Researcher: What surface does this nanobody cover on its target, a DUF2750 domain-containing protein from Bacillales?

The target sequence is: MKLIKQFILKRPAEKRLTYFYAMVVTDEQVWLLRDKNNGDLLLLEDEGEYHFLLPVWPSRSFAEIEAAKIDHNSYEAFNVPLTTFLDDILVDIENDRGIAVIFPNGKDSNIQSRDEIKEMIRNL

The starting nanobody is: QLQLVESGGGLVQAGGSMRLSCAASRNIDNTLNGWHRQAPGKQRELVAKIYGDKIRYADSVKGRFTISRDNTKNTVYLQMNSLKVEDTAVYYCAAVDLIDLELYWGQGTQVTVSS

Folding the sequences together gives this model.
């Protein structure tokens, strides 16, 4: 499904956000990137109000596409349950003044708080 | 644009069964489909979702409700068995079309379960 993946990747951030929520509610999994050597989560610098951004993806393949753009062979995709993401990981991230960035594609993205994500999932 | 029309709701006694249908105005091959419900004074909640071979149910309906779809008829179904009074709600069909990435809702069908 290479053409469908490229189609979704080229859509505006708002559309990729809709796709993310649809897949995550169904799969109940969230995909992240971690350093292959030490296991640390990939975090991105924010030039705005947040200390850092936690990028997340709806599938392994989308996370791997972005990992290849950042540093070939340094990061690997892994998944966590949606409940672990919301109740553990994102709580810790926001306590450290970070925030999730949903399905970044290198051009644009949506920042979503834990509360925003919970509200969208309830309505979807 | 995608239109969704629910049918099959009505009045049923507790312990009974009912089948809801959701007719789509066009092809649903590339859609994520679901049923939600809203009881008076409560927030809308997920009942079931289906995408390809993946199916998800709310805990409150597992074992009693079955979602299915027939792509040749552009229709999604919800079979509801062993109905309880607390299943009383307006039931909504929903779809995310993975081509236009929009969320579509039907207008809802009332299900009333009497004791």
């Amino acid at each position: 499904m290479k053409l469908i993946k490229q189609f979704i990747l080229k859509r505006p951030a708002e559309k990729r956000l809709t796709y993310f929520y649809a897949m995550v509610v169904t799969d109940e999994q969230v995909w992240l990137l971690r350093d292959k050597n030490n296991g640390d989560l990939l975090l991105l610098e924010d030039e705005g109000e947040y200390h850092f951004l936690l990028p997340v993806w709806p599938s392994r393949s989308f996370a791997e596409i972005e990992a290849a753009k950042i540093d070939h062979n340094s990061y690997e995709a892994f998944n966590v349950p949606l409940t672990t993401f919301l109740d553990d990981i994102l709580v810790d991230i926001e306590n450290d003044r970070g925030i999730a960035v949903i399905f970044p594609n290198g051009k644009d993205s949506n920042i979503q708080s834990r509360d925003e994500i919970k509200e969208m999932i309830r309505n979807l | 644009q995608l239109q969704l029309v629910e049918s099959g709701g009505g009045l049923v006694q507790a312990g009974g069964s009912m089948r809801l249908s959701c007719a789509a105005s066009r092809n649903i091959d590339n859609t994520l489909n679901g049923w939600h419900r809203q009881a008076p004074g409560k927030q809308r909640e997920l009942v079931a979702k289906i995408y390809g071979d993946k199916i998800r149910y709310a805990d409150s309906v597992k074992g009693r409700f079955t979602i299915s779809r027939d792509n040749t008829k552009n229709t999604v179904y919800l079979q509801m068995n062993s109905l309880k009074v607390e299943d009383t709600a307006v039931y909504y069909c929903a779809a995310v079309d993975l081509i236009d990435l929009e969320l579509y809702w039907g207008q809802g069908t009332q299900v009333t379960v009497s004791s």

Modeller: It covers a mostly helical patch. Target Y19, A22 and M23 form a hydrophobic middle, flanked by positive R11 and K15 and negative D27 and E28, with R122 to L124 alongside. Every structure and binding verdict here comes from prediction, not measurement.

Researcher: The first candidate changes the binder's R to N at position 56, in CDR2, and V to Y at position 96, in CDR3. How does it fare?

Modeller: It is less likely to bind than the start, by the model. Originally, binder R56 forms a salt bridge with target E28, and binder V96 rests against target A22. The candidate has no reliable placement, so lost charge and added bulk are both possible causes.

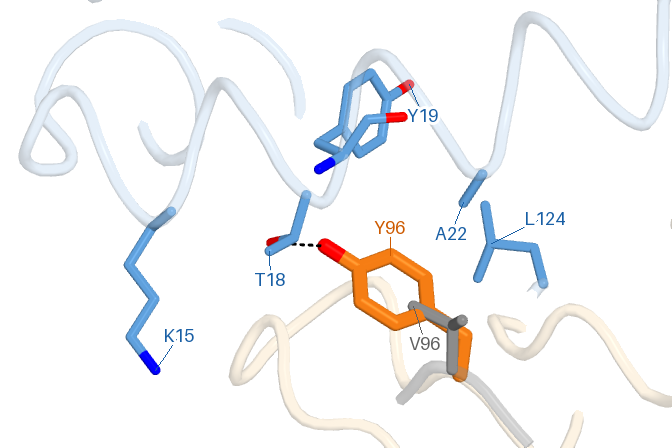
V to Y at position 96 near target T18, Y19, A22 and L124, with the old side chain gray, the new one orange and target residues blue. Each close-up shows one of several predicted models, with close polar atoms joined by dashes; the text goes by what most predictions agree on, which may be fewer bonds.

Researcher: What about R to N at position 56 with D to N at position 100?

Modeller: The model again makes binding less likely than for the start, and cannot settle on a pose. Neutral asparagine cannot keep the salt bridge to target E28. Binder D100 hydrogen-bonds to target K15 through its backbone, which asparagine could also do, though the negative charge may matter. Neither change is isolated.

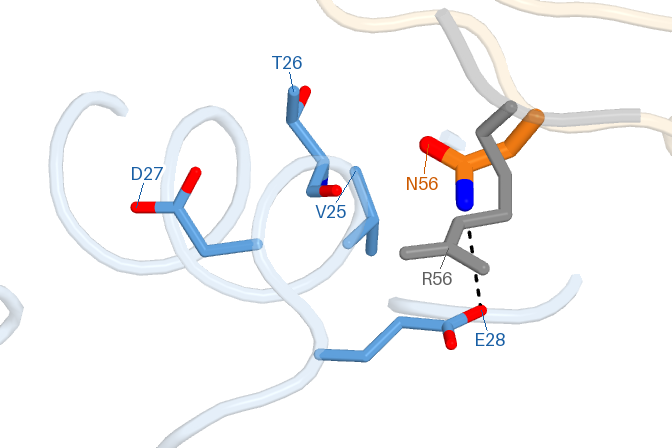
R to N at position 56, with target V25, T26, D27 and E28.

Researcher: And L to A at position 98, in CDR3?

Modeller: That candidate is far less likely to bind than the start, by the model. Binder L98 lies against target Y19. Alanine probably cannot reach that ring, and no dependable complex emerges.

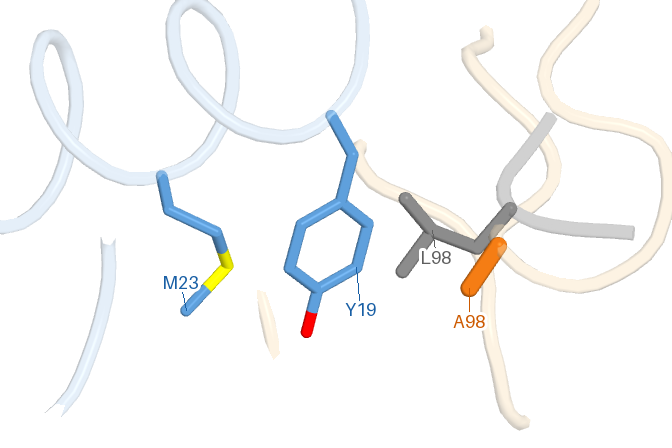
L to A at position 98, beside target Y19 and M23.

Researcher: What does V to F at position 96 do alone?

Modeller: It lowers the predicted likelihood of binding. The starting valine meets target A22, whereas the phenylalanine candidate cannot be placed with confidence. An aromatic ring may need more room than this spot offers.

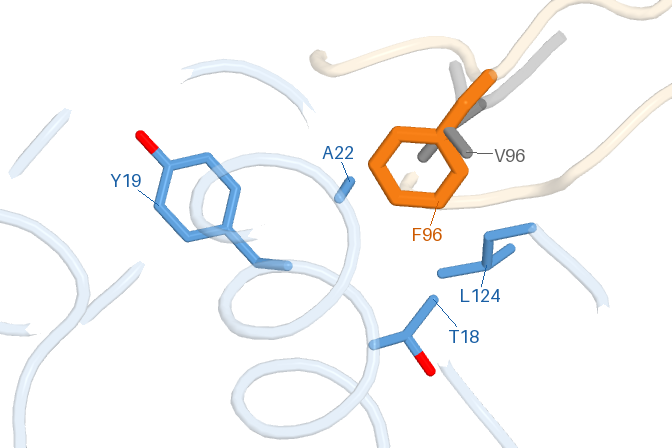
V to F at position 96, with target T18, Y19, A22 and L124.

Researcher: Suppose we combine L to Y at position 32, in CDR1, with D to Y at position 100?

Modeller: Binding becomes far less likely in the model. In the start, binder L32 touches target A22, and the backbone of binder D100 bonds to target K15. Either tyrosine might crowd the interface, but without a trustworthy pose neither can be singled out.

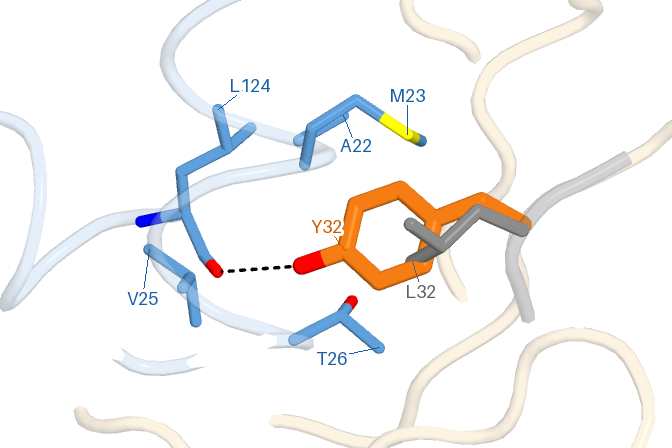
L to Y at position 32, near target A22, M23, V25 and T26.

Researcher: How about V to Q at position 96?

Modeller: The model rates it far less likely to bind than the start, with no clear placement. Glutamine is longer than valine and polar. Burying its amide by the methyl group of target A22 would probably leave it short of hydrogen-bond partners.

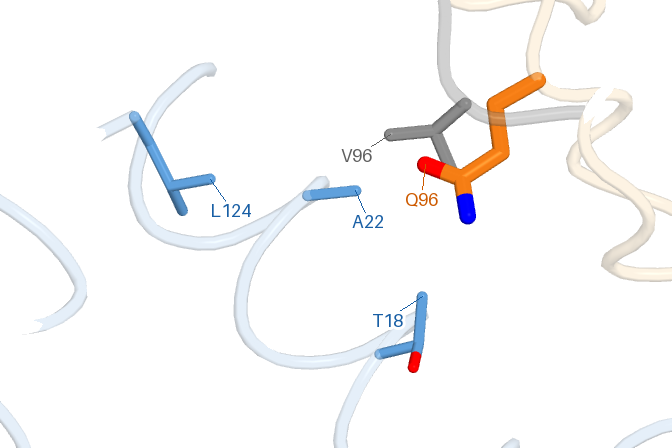
V to Q at position 96, with target T18, A22 and L124.

Researcher: And L to T at position 101, also in CDR3?

Modeller: It is predicted to be less likely to bind, so the start remains the best design so far. Binder L101 nestles against target R11, K15 and Y19. Even arginine and lysine offer hydrocarbon stretches for packing, which a short, polar threonine probably covers poorly, though its pose is uncertain.

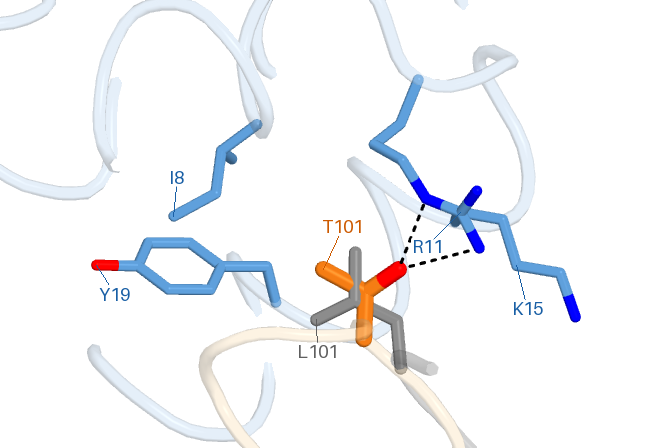
L to T at position 101, among target I8, R11, K15 and Y19.

Researcher: What happens with L to M at position 98?

Modeller: This candidate is more likely to bind, by the model, and becomes the best design so far. Methionine keeps the contact with target Y19 and also reaches A22, suggesting that a long, flexible chain suits this helix face. Elsewhere, binder K49 gains a hydrogen bond to the backbone of target L124, and binder Y51 and K54 meet target T26. Binder V96 loses its packing against target A22, as does binder L101 against target R11.

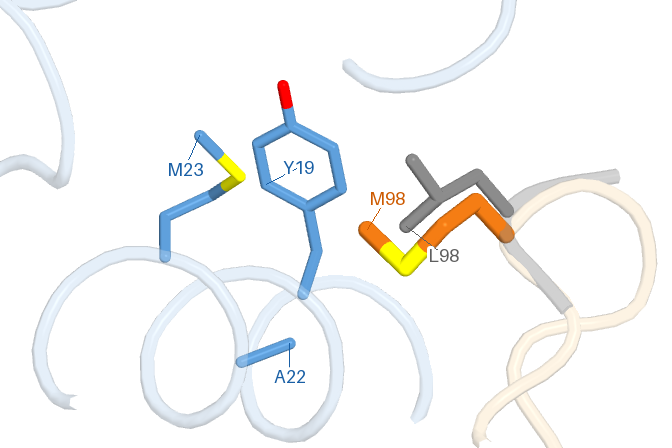
L to M at position 98, with target Y19, A22 and M23.

Researcher: From there, what about M to F at position 98?

Modeller: By the model, binding is less likely, so methionine stays. Phenylalanine keeps target Y19 and A22 and adds M23, so the contacts do not explain the drop.

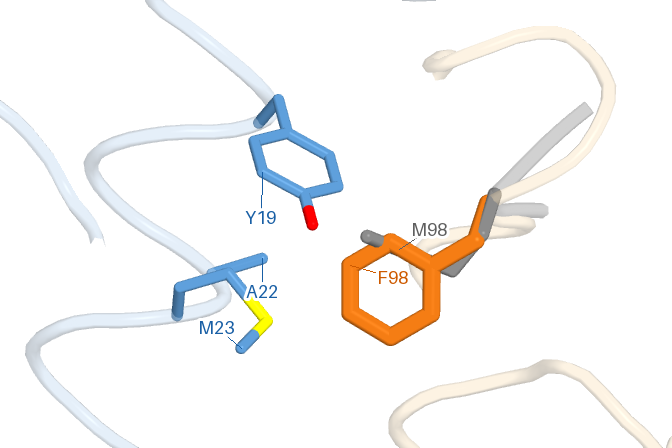
M to F at position 98, beside target Y19, A22 and M23.

Researcher: In CDR2, how do K to G at position 49 and R to G at position 56 fare together?

Modeller: The pair is far less likely to bind than the best design so far, the model says. Binder K49 touches target V25 and L124 and bonds to the latter's backbone, while binder R56 pairs with target E28. Glycines remove both side chains and may loosen the loop. No convincing pose remains.

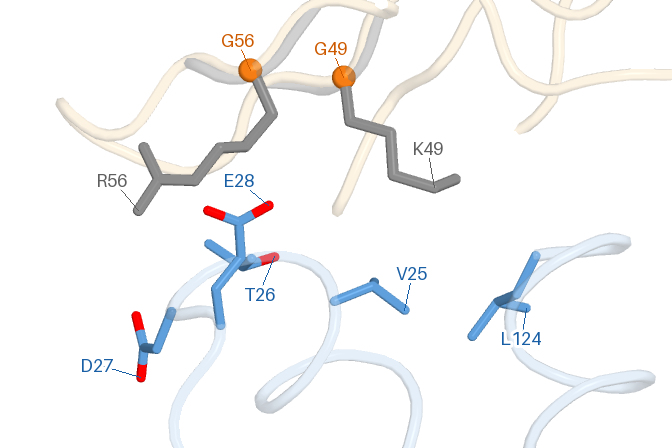
K to G at position 49 and R to G at position 56, laid onto the earlier design's pose, with target V25, E28 and L124.

Researcher: And V to L at position 96?

Modeller: Its modelled chance of binding is lower, so valine stays. By now binder V96 only grazes target T18, A22 and L124. Leucine presses against T18, and binder L101 gains a backbone hydrogen bond to target K15. Those gains do not account for the result, although it fits a preference for a small residue here.

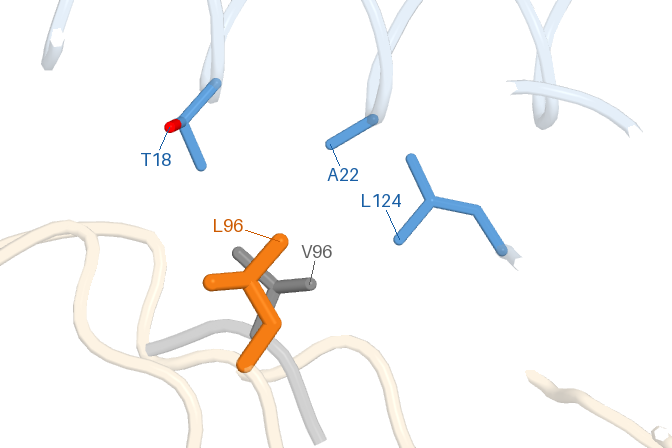
V to L at position 96, near target T18, A22 and L124.

Researcher: What of T to S at position 31, in CDR1, with R to K at position 56?

Modeller: Together they make binding more likely in the model, and both are carried forward. Lysine retains the salt bridge to target E28 without arginine's packing against it. Neither residue at binder position 31 touches the target steadily. The contacts give no clear reason for the gain, and neither change can take the credit alone.

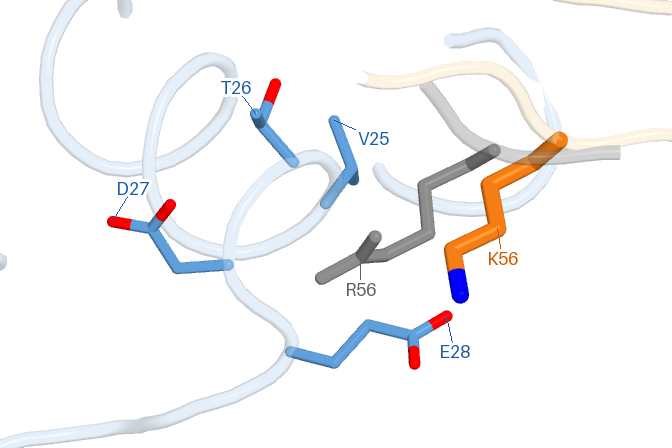
R to K at position 56, with target V25, T26, D27 and E28.

Researcher: On that background, what does M to V at position 98 do?

Modeller: It leaves the nanobody far less likely to bind, by the model, and is dropped. In the best design so far, binder M98 spans target Y19, A22 and M23. Valine yields no reliable complex and, like alanine, is probably too short.

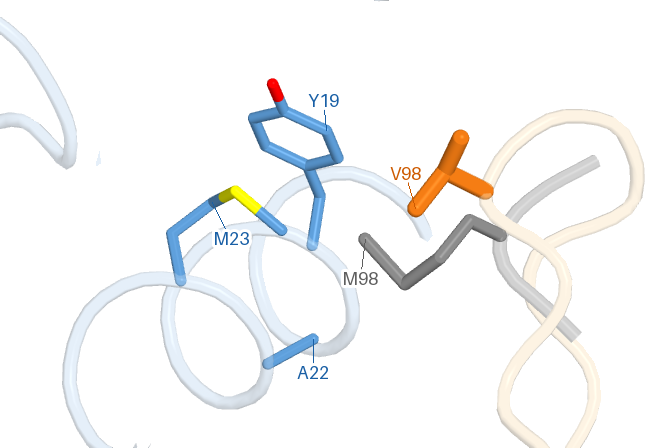
M to V at position 98, near target Y19, A22 and M23.

Researcher: How about N to D at position 30, in CDR1?

Modeller: The model finds it more likely to bind, making it the best design so far. Neither residue holds a steady contact with the target, so direct contacts offer no explanation. The added negative charge might act at a distance or influence the loop's shape.

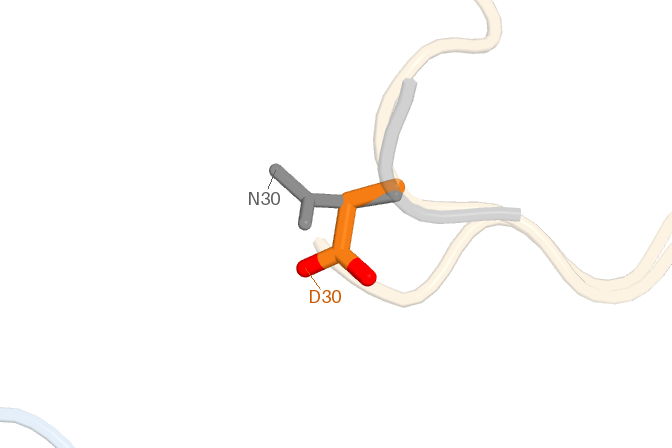
N to D at position 30, with no target residue close enough to be drawn.

Researcher: And L to I at position 32 with L to A at position 101?

Modeller: Binding is predicted to be far less likely, so neither is kept. Binder L32 sits against target A22, and binder L101 against target K15, T18 and Y19. Alanine would give up much of that packing, and isoleucine's branching might fit poorly, but the pose is unresolved and the effects cannot be separated.

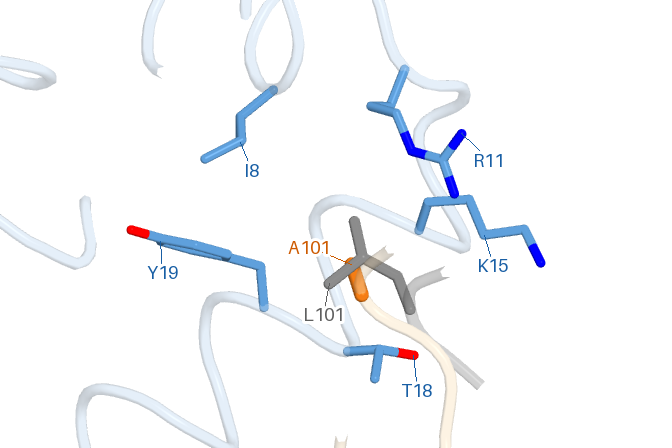
L to A at position 101, among target R11, K15, T18 and Y19.

Researcher: What about E to Y at position 102, in CDR3?

Modeller: That candidate is far less likely to bind than the best design so far, by the model. Binder E102 forms a salt bridge with target K15, which tyrosine merely brushes. Binder L101 gains a backbone hydrogen bond to that lysine, apparently too little to replace the charge pair.

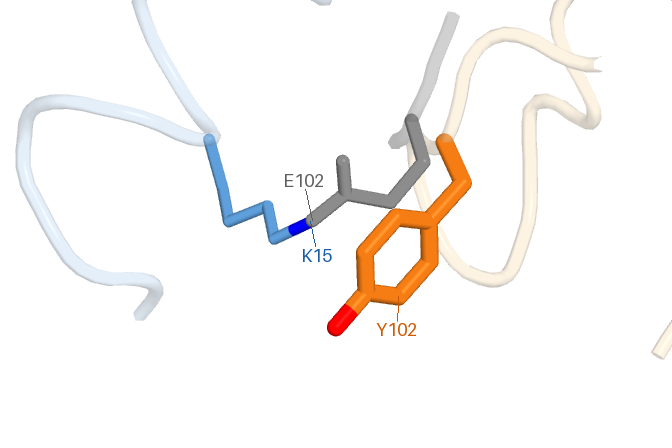
E to Y at position 102, beside target K15.

Researcher: Which design ranks highest overall?

Modeller: The one carrying N to D at position 30, T to S at position 31, R to K at position 56 and L to M at position 98. By the model, it is far more likely to bind than the start, and its interface is confidently predicted.

Its sequence is: QLQLVESGGGLVQAGGSMRLSCAASRNIDDSLNGWHRQAPGKQRELVAKIYGDKIKYADSVKGRFTISRDNTKNTVYLQMNSLKVEDTAVYYCAAVDMIDLELYWGQGTQVTVSS

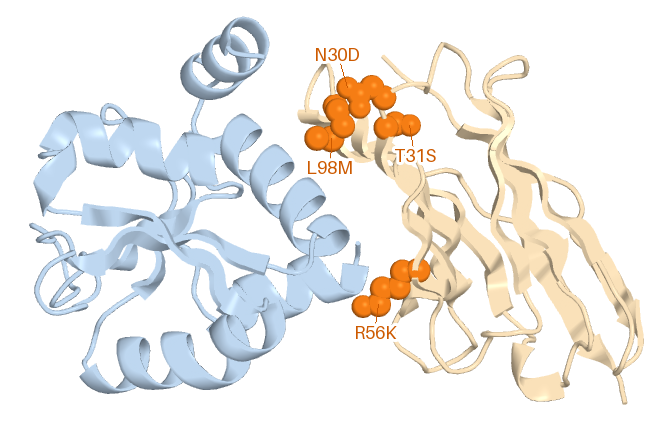
The whole final complex, with the target pale blue, the binder pale orange and the side chains that differ from the start as orange spheres.

Researcher: So what does this target want from a binder?

Modeller: The predictions favor a hydrophobic center with matching charges around it. In the center, they favor flexible methionine at binder position 98 against target Y19 and A22, leucine at 101 against target K15, T18 and Y19, and small valine at 96. Binder L32 and Y51 cover more of that helix, while binder H36 and L103 meet target L124.

At the edges, they favor glutamate at binder position 102 facing target K15. Binder K54 and K56 pair with target D27 and E28, although no candidate isolates their contributions. Binder D30 is favored without a steady contact.

They disfavor short side chains at 98, phenylalanine in place of methionine there, larger residues at 96, smaller ones at 101, and changes that remove the charges facing target K15 or E28.